# Side-chain replacements in a nanobody modelled against a C-type lectin domain

The starting design is a 115-residue nanobody (VHH) that has no reliable predicted position on its target, a C-type lectin domain-containing protein from Percomorphaceae. All structures and binding outcomes described here are computed, and none comes from an experiment.

Target sequence, possibly one domain of the protein: MQIFLVILIIESQVNKLYKTCPVGWSFNHSCYLLSERSGSWDAARMDCRNRGADLLVINSPEEQNFLSTITTEVWIGLNDKEQEGMWKWVDGTPLTLTNWGRDQPDNGGEEDCVHLGGDKQKSWNDLWCSSSYQWICEKVP

Starting nanobody: QVQLQESGGGLVQAGGSLRLSCAASGSIPSRYNMTWYRQAPGKQREWVATMYSNGRTSYASSVEGRFTLSRDNAKNTVYLQMNSLKPEDTAVYYCNLETRYGDYWGQGTQVTVSS

Residues are numbered sequentially along each chain, not by an antibody scheme. Replacements are always in the binder, whose variable loops are CDR1, CDR2 and CDR3.

## 1. Tyr52→Arg and Asn54→Ser

With Tyr52→Arg and Asn54→Ser in CDR2, the design ranks lower than the start. An aromatic ring gives way to a flexible, positively charged side chain, and an amide to a small hydroxyl. Neither design can be placed reliably on the target, so contacts cannot explain the difference. The starting sequence is retained.

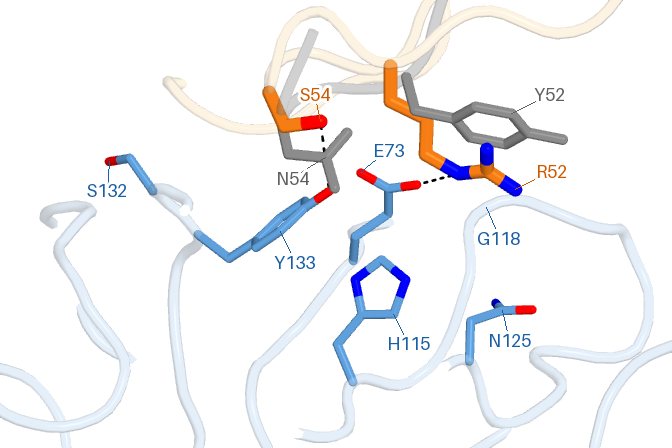
Tyr52→Arg and Asn54→Ser, with the old binder laid onto the new pose, old side chains in gray, new ones in orange, and target Glu73, His115, Asn125 and Tyr133 in blue. Dashes in these pictures mark polar contacts in a single prediction; a bond that most other predictions lack is treated as absent in the text.

## 2. Ser53→Pro and Glu98→Ala

Combining Ser53→Pro in CDR2 with Glu98→Ala in CDR3 is predicted to be harmful relative to the start. Proline restricts the backbone and removes a hydroxyl, while alanine removes a negative charge. The placement stays uncertain and offers no structural explanation. Both replacements are discarded.

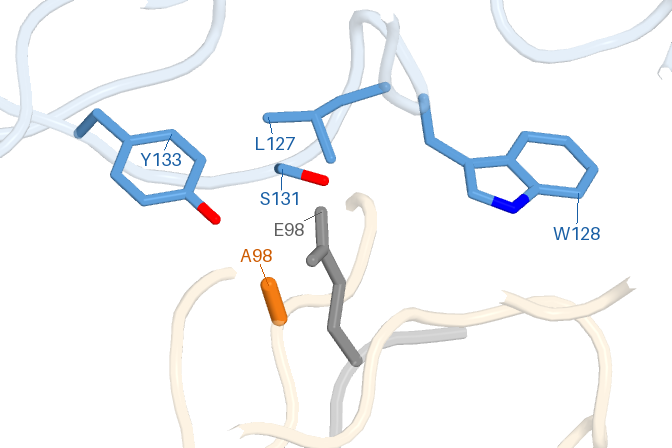
Glu98→Ala, with target Leu127, Trp128, Ser131 and Tyr133.

## 3. Arg31→Tyr, Asn54→Tyr and Arg56→His

The design carrying Arg31→Tyr in CDR1 and Asn54→Tyr and Arg56→His in CDR2 is inferior to the start by the score. These loops lose positive charge and gain rings, but without a dependable pose the cause is unresolved. The start remains the best design so far.

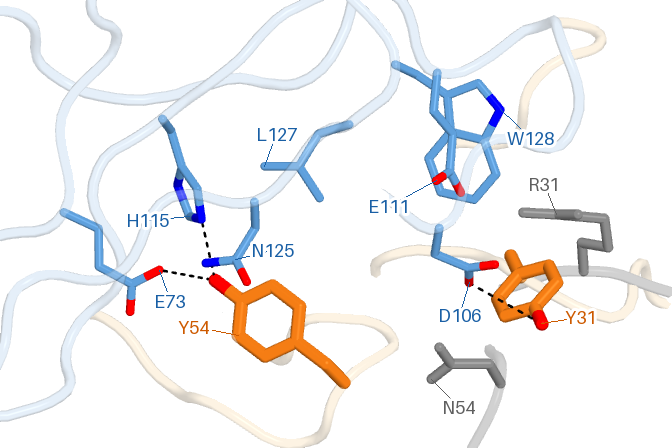
Arg31→Tyr and Asn54→Tyr, with target residues including Glu73, Asp106, Glu111 and Trp128.

## 4. Ile28→Val, Asn33→Thr and Glu98→Val

Together, Ile28→Val and Asn33→Thr in CDR1 and Glu98→Val in CDR3 are expected to help, and this becomes the best design so far.

The binder now adopts a well-defined pose. Its Val98 rests against target Ser131, its Thr33 grazes target Leu127 and Trp128, and its Val28 makes no lasting contact. Compact, branched side chains may suit this partly hydrophobic patch. Removing the charge at position 98 does not guarantee a gain, since design 2 also removes it, and no single replacement can be credited.

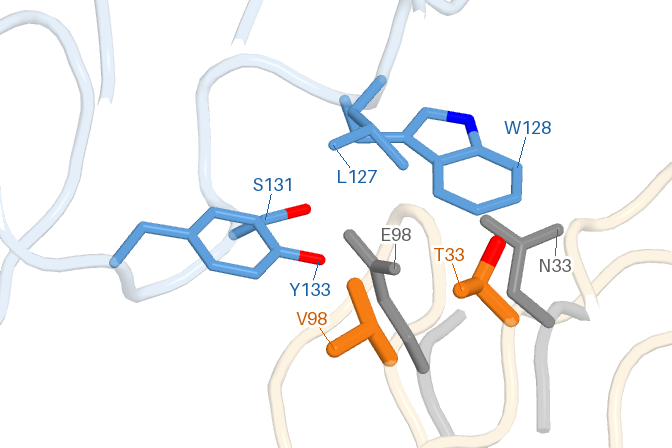
Glu98→Val and Asn33→Thr, with target Leu127, Trp128, Ser131 and Tyr133.

## 5. Ser53→Lys and Val98→Tyr

After Ser53→Lys and Val98→Tyr, the nanobody is predicted to bind far more weakly than design 4, which is kept.

Beforehand, binder Ser53 hydrogen-bonds to target Asp106 and Glu111, and binder Val98 lies against target Ser131. Afterward, no reliable pose emerges. Lysine complements those acidic residues in charge but may be too long for a site that accommodates serine. The rigid tyrosine ring could equally be responsible.

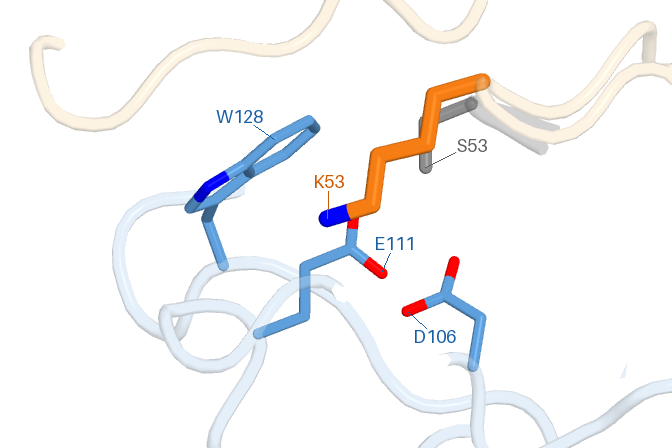
Ser53→Lys, with the variant laid onto the earlier design's pose, beside target Asp106, Glu111 and Trp128.

## 6. Tyr32→Pro and Val98→Lys

The design with Tyr32→Pro in CDR1 and Val98→Lys in CDR3 ranks higher than design 4, and both replacements carry forward.

Where valine meets only target Ser131, lysine lies against target Leu127, Ser131 and Tyr133 and hydrogen-bonds to the backbone of Ser132. A slender hydrocarbon chain with a polar tip plausibly suits this mixed surface. Binder Thr50 also gains a hydrogen bond to target Glu73, as does binder Asn54 to the backbone of target Arg102.

CDR1, however, gives up contacts. Proline lacks the tyrosine's light touch on target Trp128, and binder Arg31 loses its packing on that ring and its salt bridges to target Asp106 and Glu111. The net gain may therefore conceal a cost.

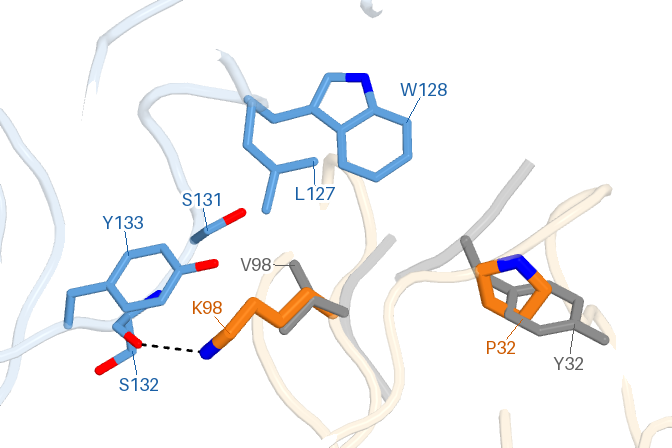
Val98→Lys and Tyr32→Pro, with target Leu127, Trp128, Ser131, Ser132 and Tyr133.

## 7. Tyr52→Leu, Arg56→Lys and Thr99→Asn

Tyr52→Leu and Arg56→Lys in CDR2, with Thr99→Asn in CDR3, are predicted to be very harmful, so design 6 stands.

In design 6, binder Tyr52 hydrogen-bonds to target Glu73 and rests on target Asn125. Binder Arg56 lies along target Arg102 and hydrogen-bonds to the same Asn125, while binder Thr99 only skims the surface. The variant has no dependable placement. Leucine lacks tyrosine's hydroxyl and lysine lacks arginine's flat guanidinium group, so preserving hydrophobicity or charge may be insufficient here.

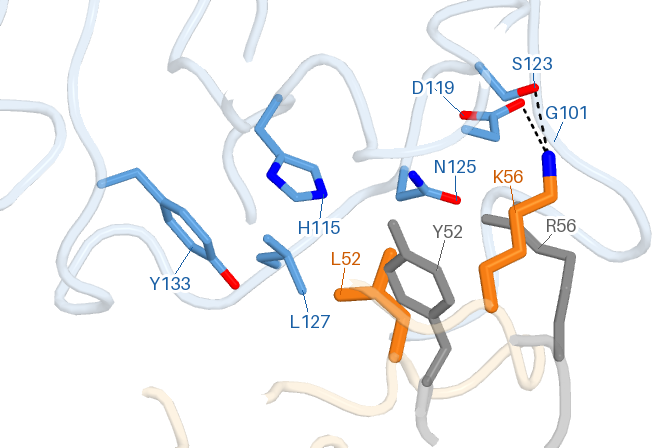
Arg56→Lys and Tyr52→Leu, with target residues including Gly101, His115, Asn125 and Leu127.

## 8. Thr57→Leu and Tyr59→Glu

Thr57→Leu and Tyr59→Glu, at the end of CDR2, give a design superior to design 6 by the score. It becomes the best design so far.

Neither position contacts the target consistently, before or after, so the effect appears indirect. In the binder's framework, Tyr37 now meets target Glu73 and Trp47 meets target Asp119, while binder Tyr52 gains a hydrogen bond to target His115. The hydrogen bonds acquired by binder Thr50 and Asn54 in design 6 disappear, as does the packing of binder Lys98 on target Leu127. The nanobody may settle differently, although the contacts do not show why.

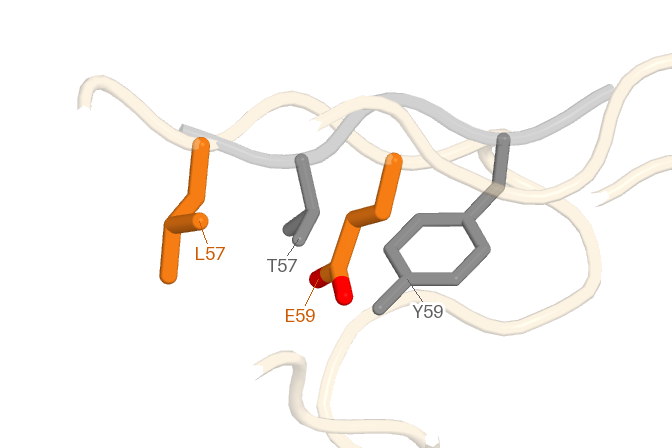
Tyr59→Glu and Thr57→Leu, with no target residue close enough to be drawn.

## 9. Pro32→Leu, Asn54→Ala and Arg100→Asn

The combination of Pro32→Leu, Asn54→Ala and Arg100→Asn, one in each loop, is predicted to be harmless, ranking about level with design 8. It is not adopted.

Binder Asn100 keeps arginine's contact with target Trp128 but loses the salt bridge to target Glu110. Binder Ala54 still sits against target Asp106 but lacks the hydrogen bond to the backbone of target Asp103, and binder Lys98 loses its bond to target Ser132. Meanwhile, binder Leu32 brushes target Trp128 and binder Arg31 returns to that ring. Either the lost polar contacts matter little or the added packing offsets them.

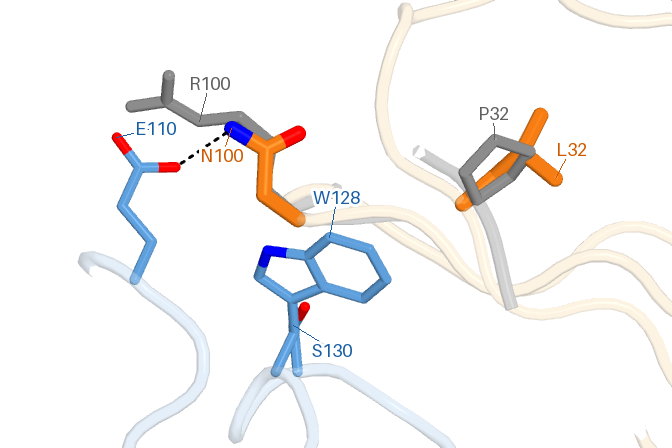
Arg100→Asn and Pro32→Leu, with target Glu110, Trp128 and Ser130.

## 10. Pro32→Tyr

With Pro32→Tyr alone, which restores the starting residue, the nanobody is predicted to bind more tightly than design 8. This is now the best design so far.

The tyrosine makes only glancing contact with target Trp128, where proline makes no steady contact. Its neighbor, binder Arg31, regains packing on that tryptophan and a salt bridge to target Glu111, although binder Thr99 loses a backbone hydrogen bond to target Ser130. The gain belongs to this replacement, which probably acts by letting CDR1 present the arginine more favorably. It also suggests that lysine, rather than proline, drives the improvement in design 6.

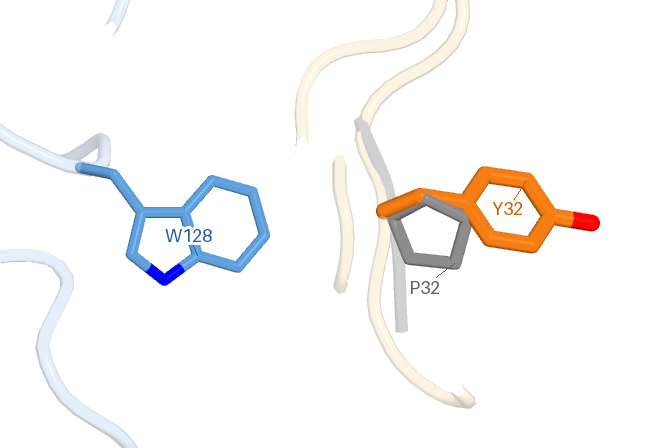
Pro32→Tyr, with target Trp128.

## 11. Thr99→Ile and Arg100→Tyr

In CDR3, Thr99→Ile and Arg100→Tyr are expected to hurt severely relative to design 10, and are dropped.

Isoleucine, like threonine, only skims target Trp128 and Ser130. Binder Tyr100 stays against the tryptophan and makes a backbone hydrogen bond to that serine, but forfeits the salt bridge to target Glu110. Design 9 tolerates losing this bridge, so it is unlikely to be the whole explanation. Added bulk may disturb the wider interface, since binder Thr33 leaves target Leu127 and binder Tyr52 loses its bond to target His115, even as binder Ser53 gains contact with target Trp128.

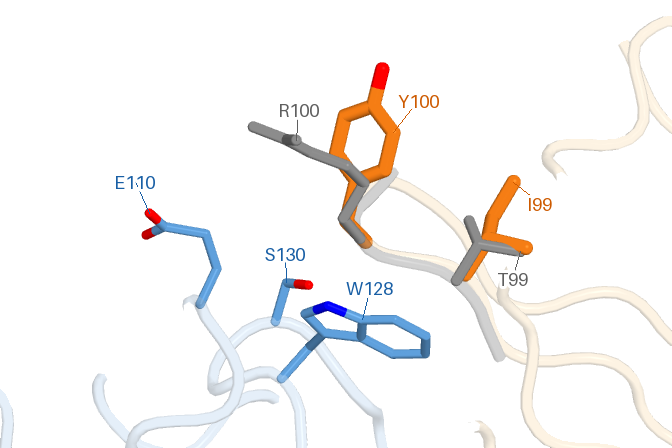
Arg100→Tyr and Thr99→Ile, with target Glu110, Trp128 and Ser130.

## 12. Arg31→Lys and Thr50→Asp

With Arg31→Lys in CDR1 and Thr50→Asp in CDR2, the design ranks far lower than design 10 and is set aside.

Binder Lys31 still lies on target Trp128 but, despite its charge, does not reproduce arginine's salt bridges to target Asp106 and Glu111. Binder Asp50 brings a negative charge close to target Glu73, which threonine only grazes. Binder Thr33 and Tyr52 also lose contact with target Leu127. Missing salt bridges and charge repulsion are both plausible causes, and their shares cannot be separated.

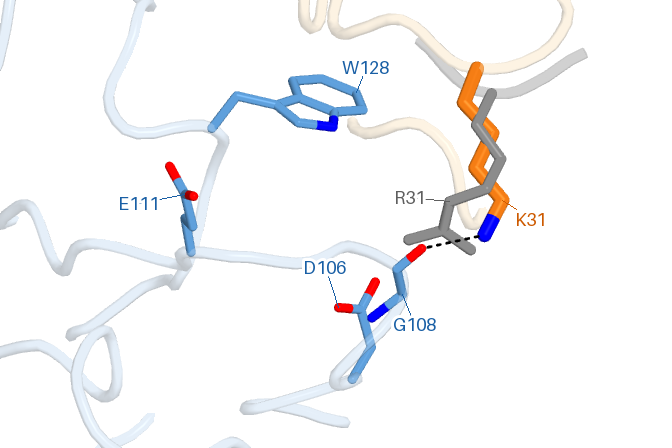
Arg31→Lys, with target Asp106, Gly108, Glu111 and Trp128.

## 13. Arg31→Asn and Tyr52→Asn

Arg31→Asn and Tyr52→Asn yield a nanobody predicted to bind much more weakly than design 10, which remains the best design so far.

Binder Asn31 keeps contact with target Trp128 but cannot form salt bridges. At position 52, tyrosine spans target His115, Asn125 and Leu127, hydrogen-bonding to the histidine and asparagine. The shorter binder Asn52 gives up all of this and bonds to target Asp106 instead, while binder Ser53 loses its bond to target Glu111. New hydrogen bonding apparently does not make up for the lost charge pairing and aromatic surface.

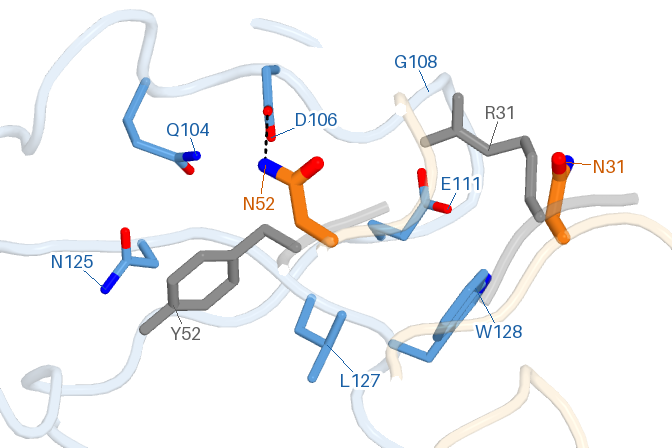
Tyr52→Asn and Arg31→Asn, with target residues including Asp106, Glu111, Asn125, Leu127 and Trp128.

## 14. Thr33→Val, Ser58→Tyr and Lys98→Pro

The design combining Thr33→Val, Ser58→Tyr and Lys98→Pro is far inferior to design 10 by the score, and is not carried forward.

In design 10, binder Thr33 rests on target Leu127 and binder Ser58 lightly touches target Asp119. Binder Lys98 engages target Ser131, Tyr133 and the backbone of Ser132. The variant cannot be placed with confidence. Proline has neither lysine's reach nor its hydrogen-bond donors and may distort CDR3, but the lost hydroxyl at 33 or the larger side chain at 58 could also contribute.

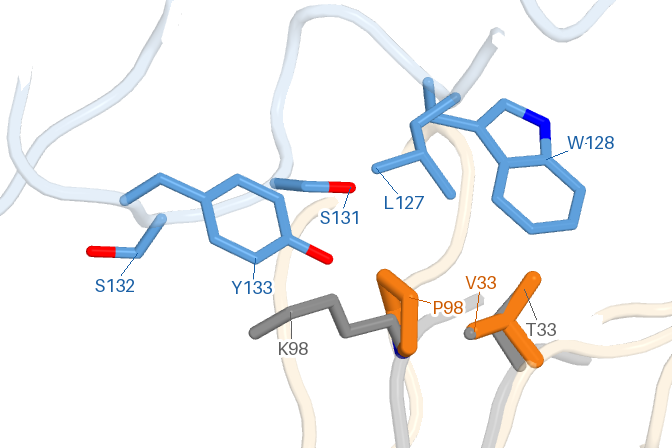
Lys98→Pro and Thr33→Val, with target Leu127, Trp128, Ser131, Ser132 and Tyr133.

## 15. Ser53→Gly, Arg56→Gly and Arg100→Asp

Relative to design 10, Ser53→Gly, Arg56→Gly and Arg100→Asp are predicted to be strongly harmful, and none is kept.

Neither glycine maintains contact with the target. Gone are the bond from binder Ser53 to target Glu111, the packing of binder Arg56 against target Gly101 and Arg102, and its bonds to target Asn125 and the Arg102 backbone. Binder Asp100 still meets target Trp128 but cannot pair with target Glu110. These losses, perhaps with a more flexible CDR2, probably account for the decline together.

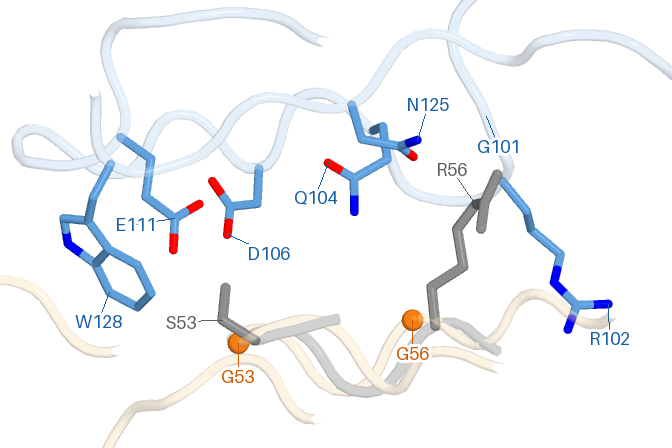
Arg56→Gly and Ser53→Gly, with target residues including Gly101, Arg102, Asp106, Glu111 and Asn125.

## The final design and what the predictions favor

Design 10 is the best overall, ranking far higher than the start and adopting a confidently predicted interface. It carries Ile28→Val, Asn33→Thr, Thr57→Leu, Tyr59→Glu and Glu98→Lys.

Final nanobody: QVQLQESGGGLVQAGGSLRLSCAASGSVPSRYTMTWYRQAPGKQREWVATMYSNGRLSEASSVEGRFTLSRDNAKNTVYLQMNSLKPEDTAVYYCNLKTRYGDYWGQGTQVTVSS

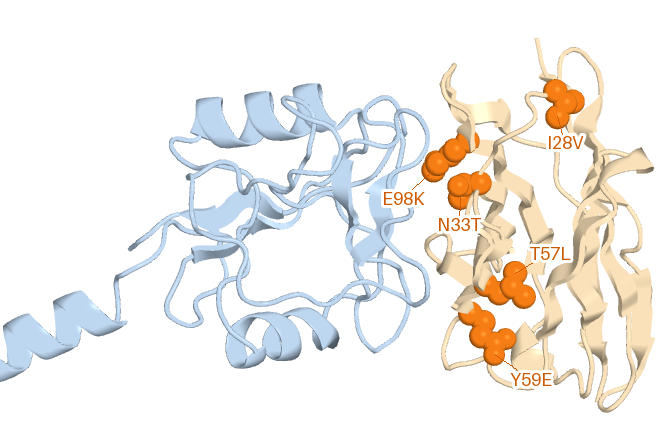
The whole final complex, with the target in pale blue, the binder in pale orange and side chains that differ from the start as orange spheres.

The predictions favor a binder that meets the target's acidic loop with arginine and small polar groups. Binder Arg31 pairs with target Asp106 and Glu111 while lying on Trp128, and tyrosine at binder position 32 appears to support this better than proline. Binder Ser53 adds a hydrogen bond to target Glu111. Binder Asn54 and Arg100 also engage this loop, but seem more tolerant of substitution.

On the target's strands, the favored arrangement places the aromatic ring and hydroxyl of binder Tyr52 across His115, Asn125 and Leu127, with the compact binder Thr33 against the leucine. Long basic side chains extend the interface, with binder Arg56 reaching target Gly101 and Arg102, and binder Lys98 reaching target Ser131 through Tyr133. The binder's framework aromatics, Tyr37 and Trp47, cover target Glu73.

The predictions disfavor designs that replace binder Arg31, Tyr52, Ser53 or Arg56, put an acid at 50, put tyrosine or proline at 98, or put tyrosine or aspartate at 100. Because these replacements all occur in combinations, each caution is an inference.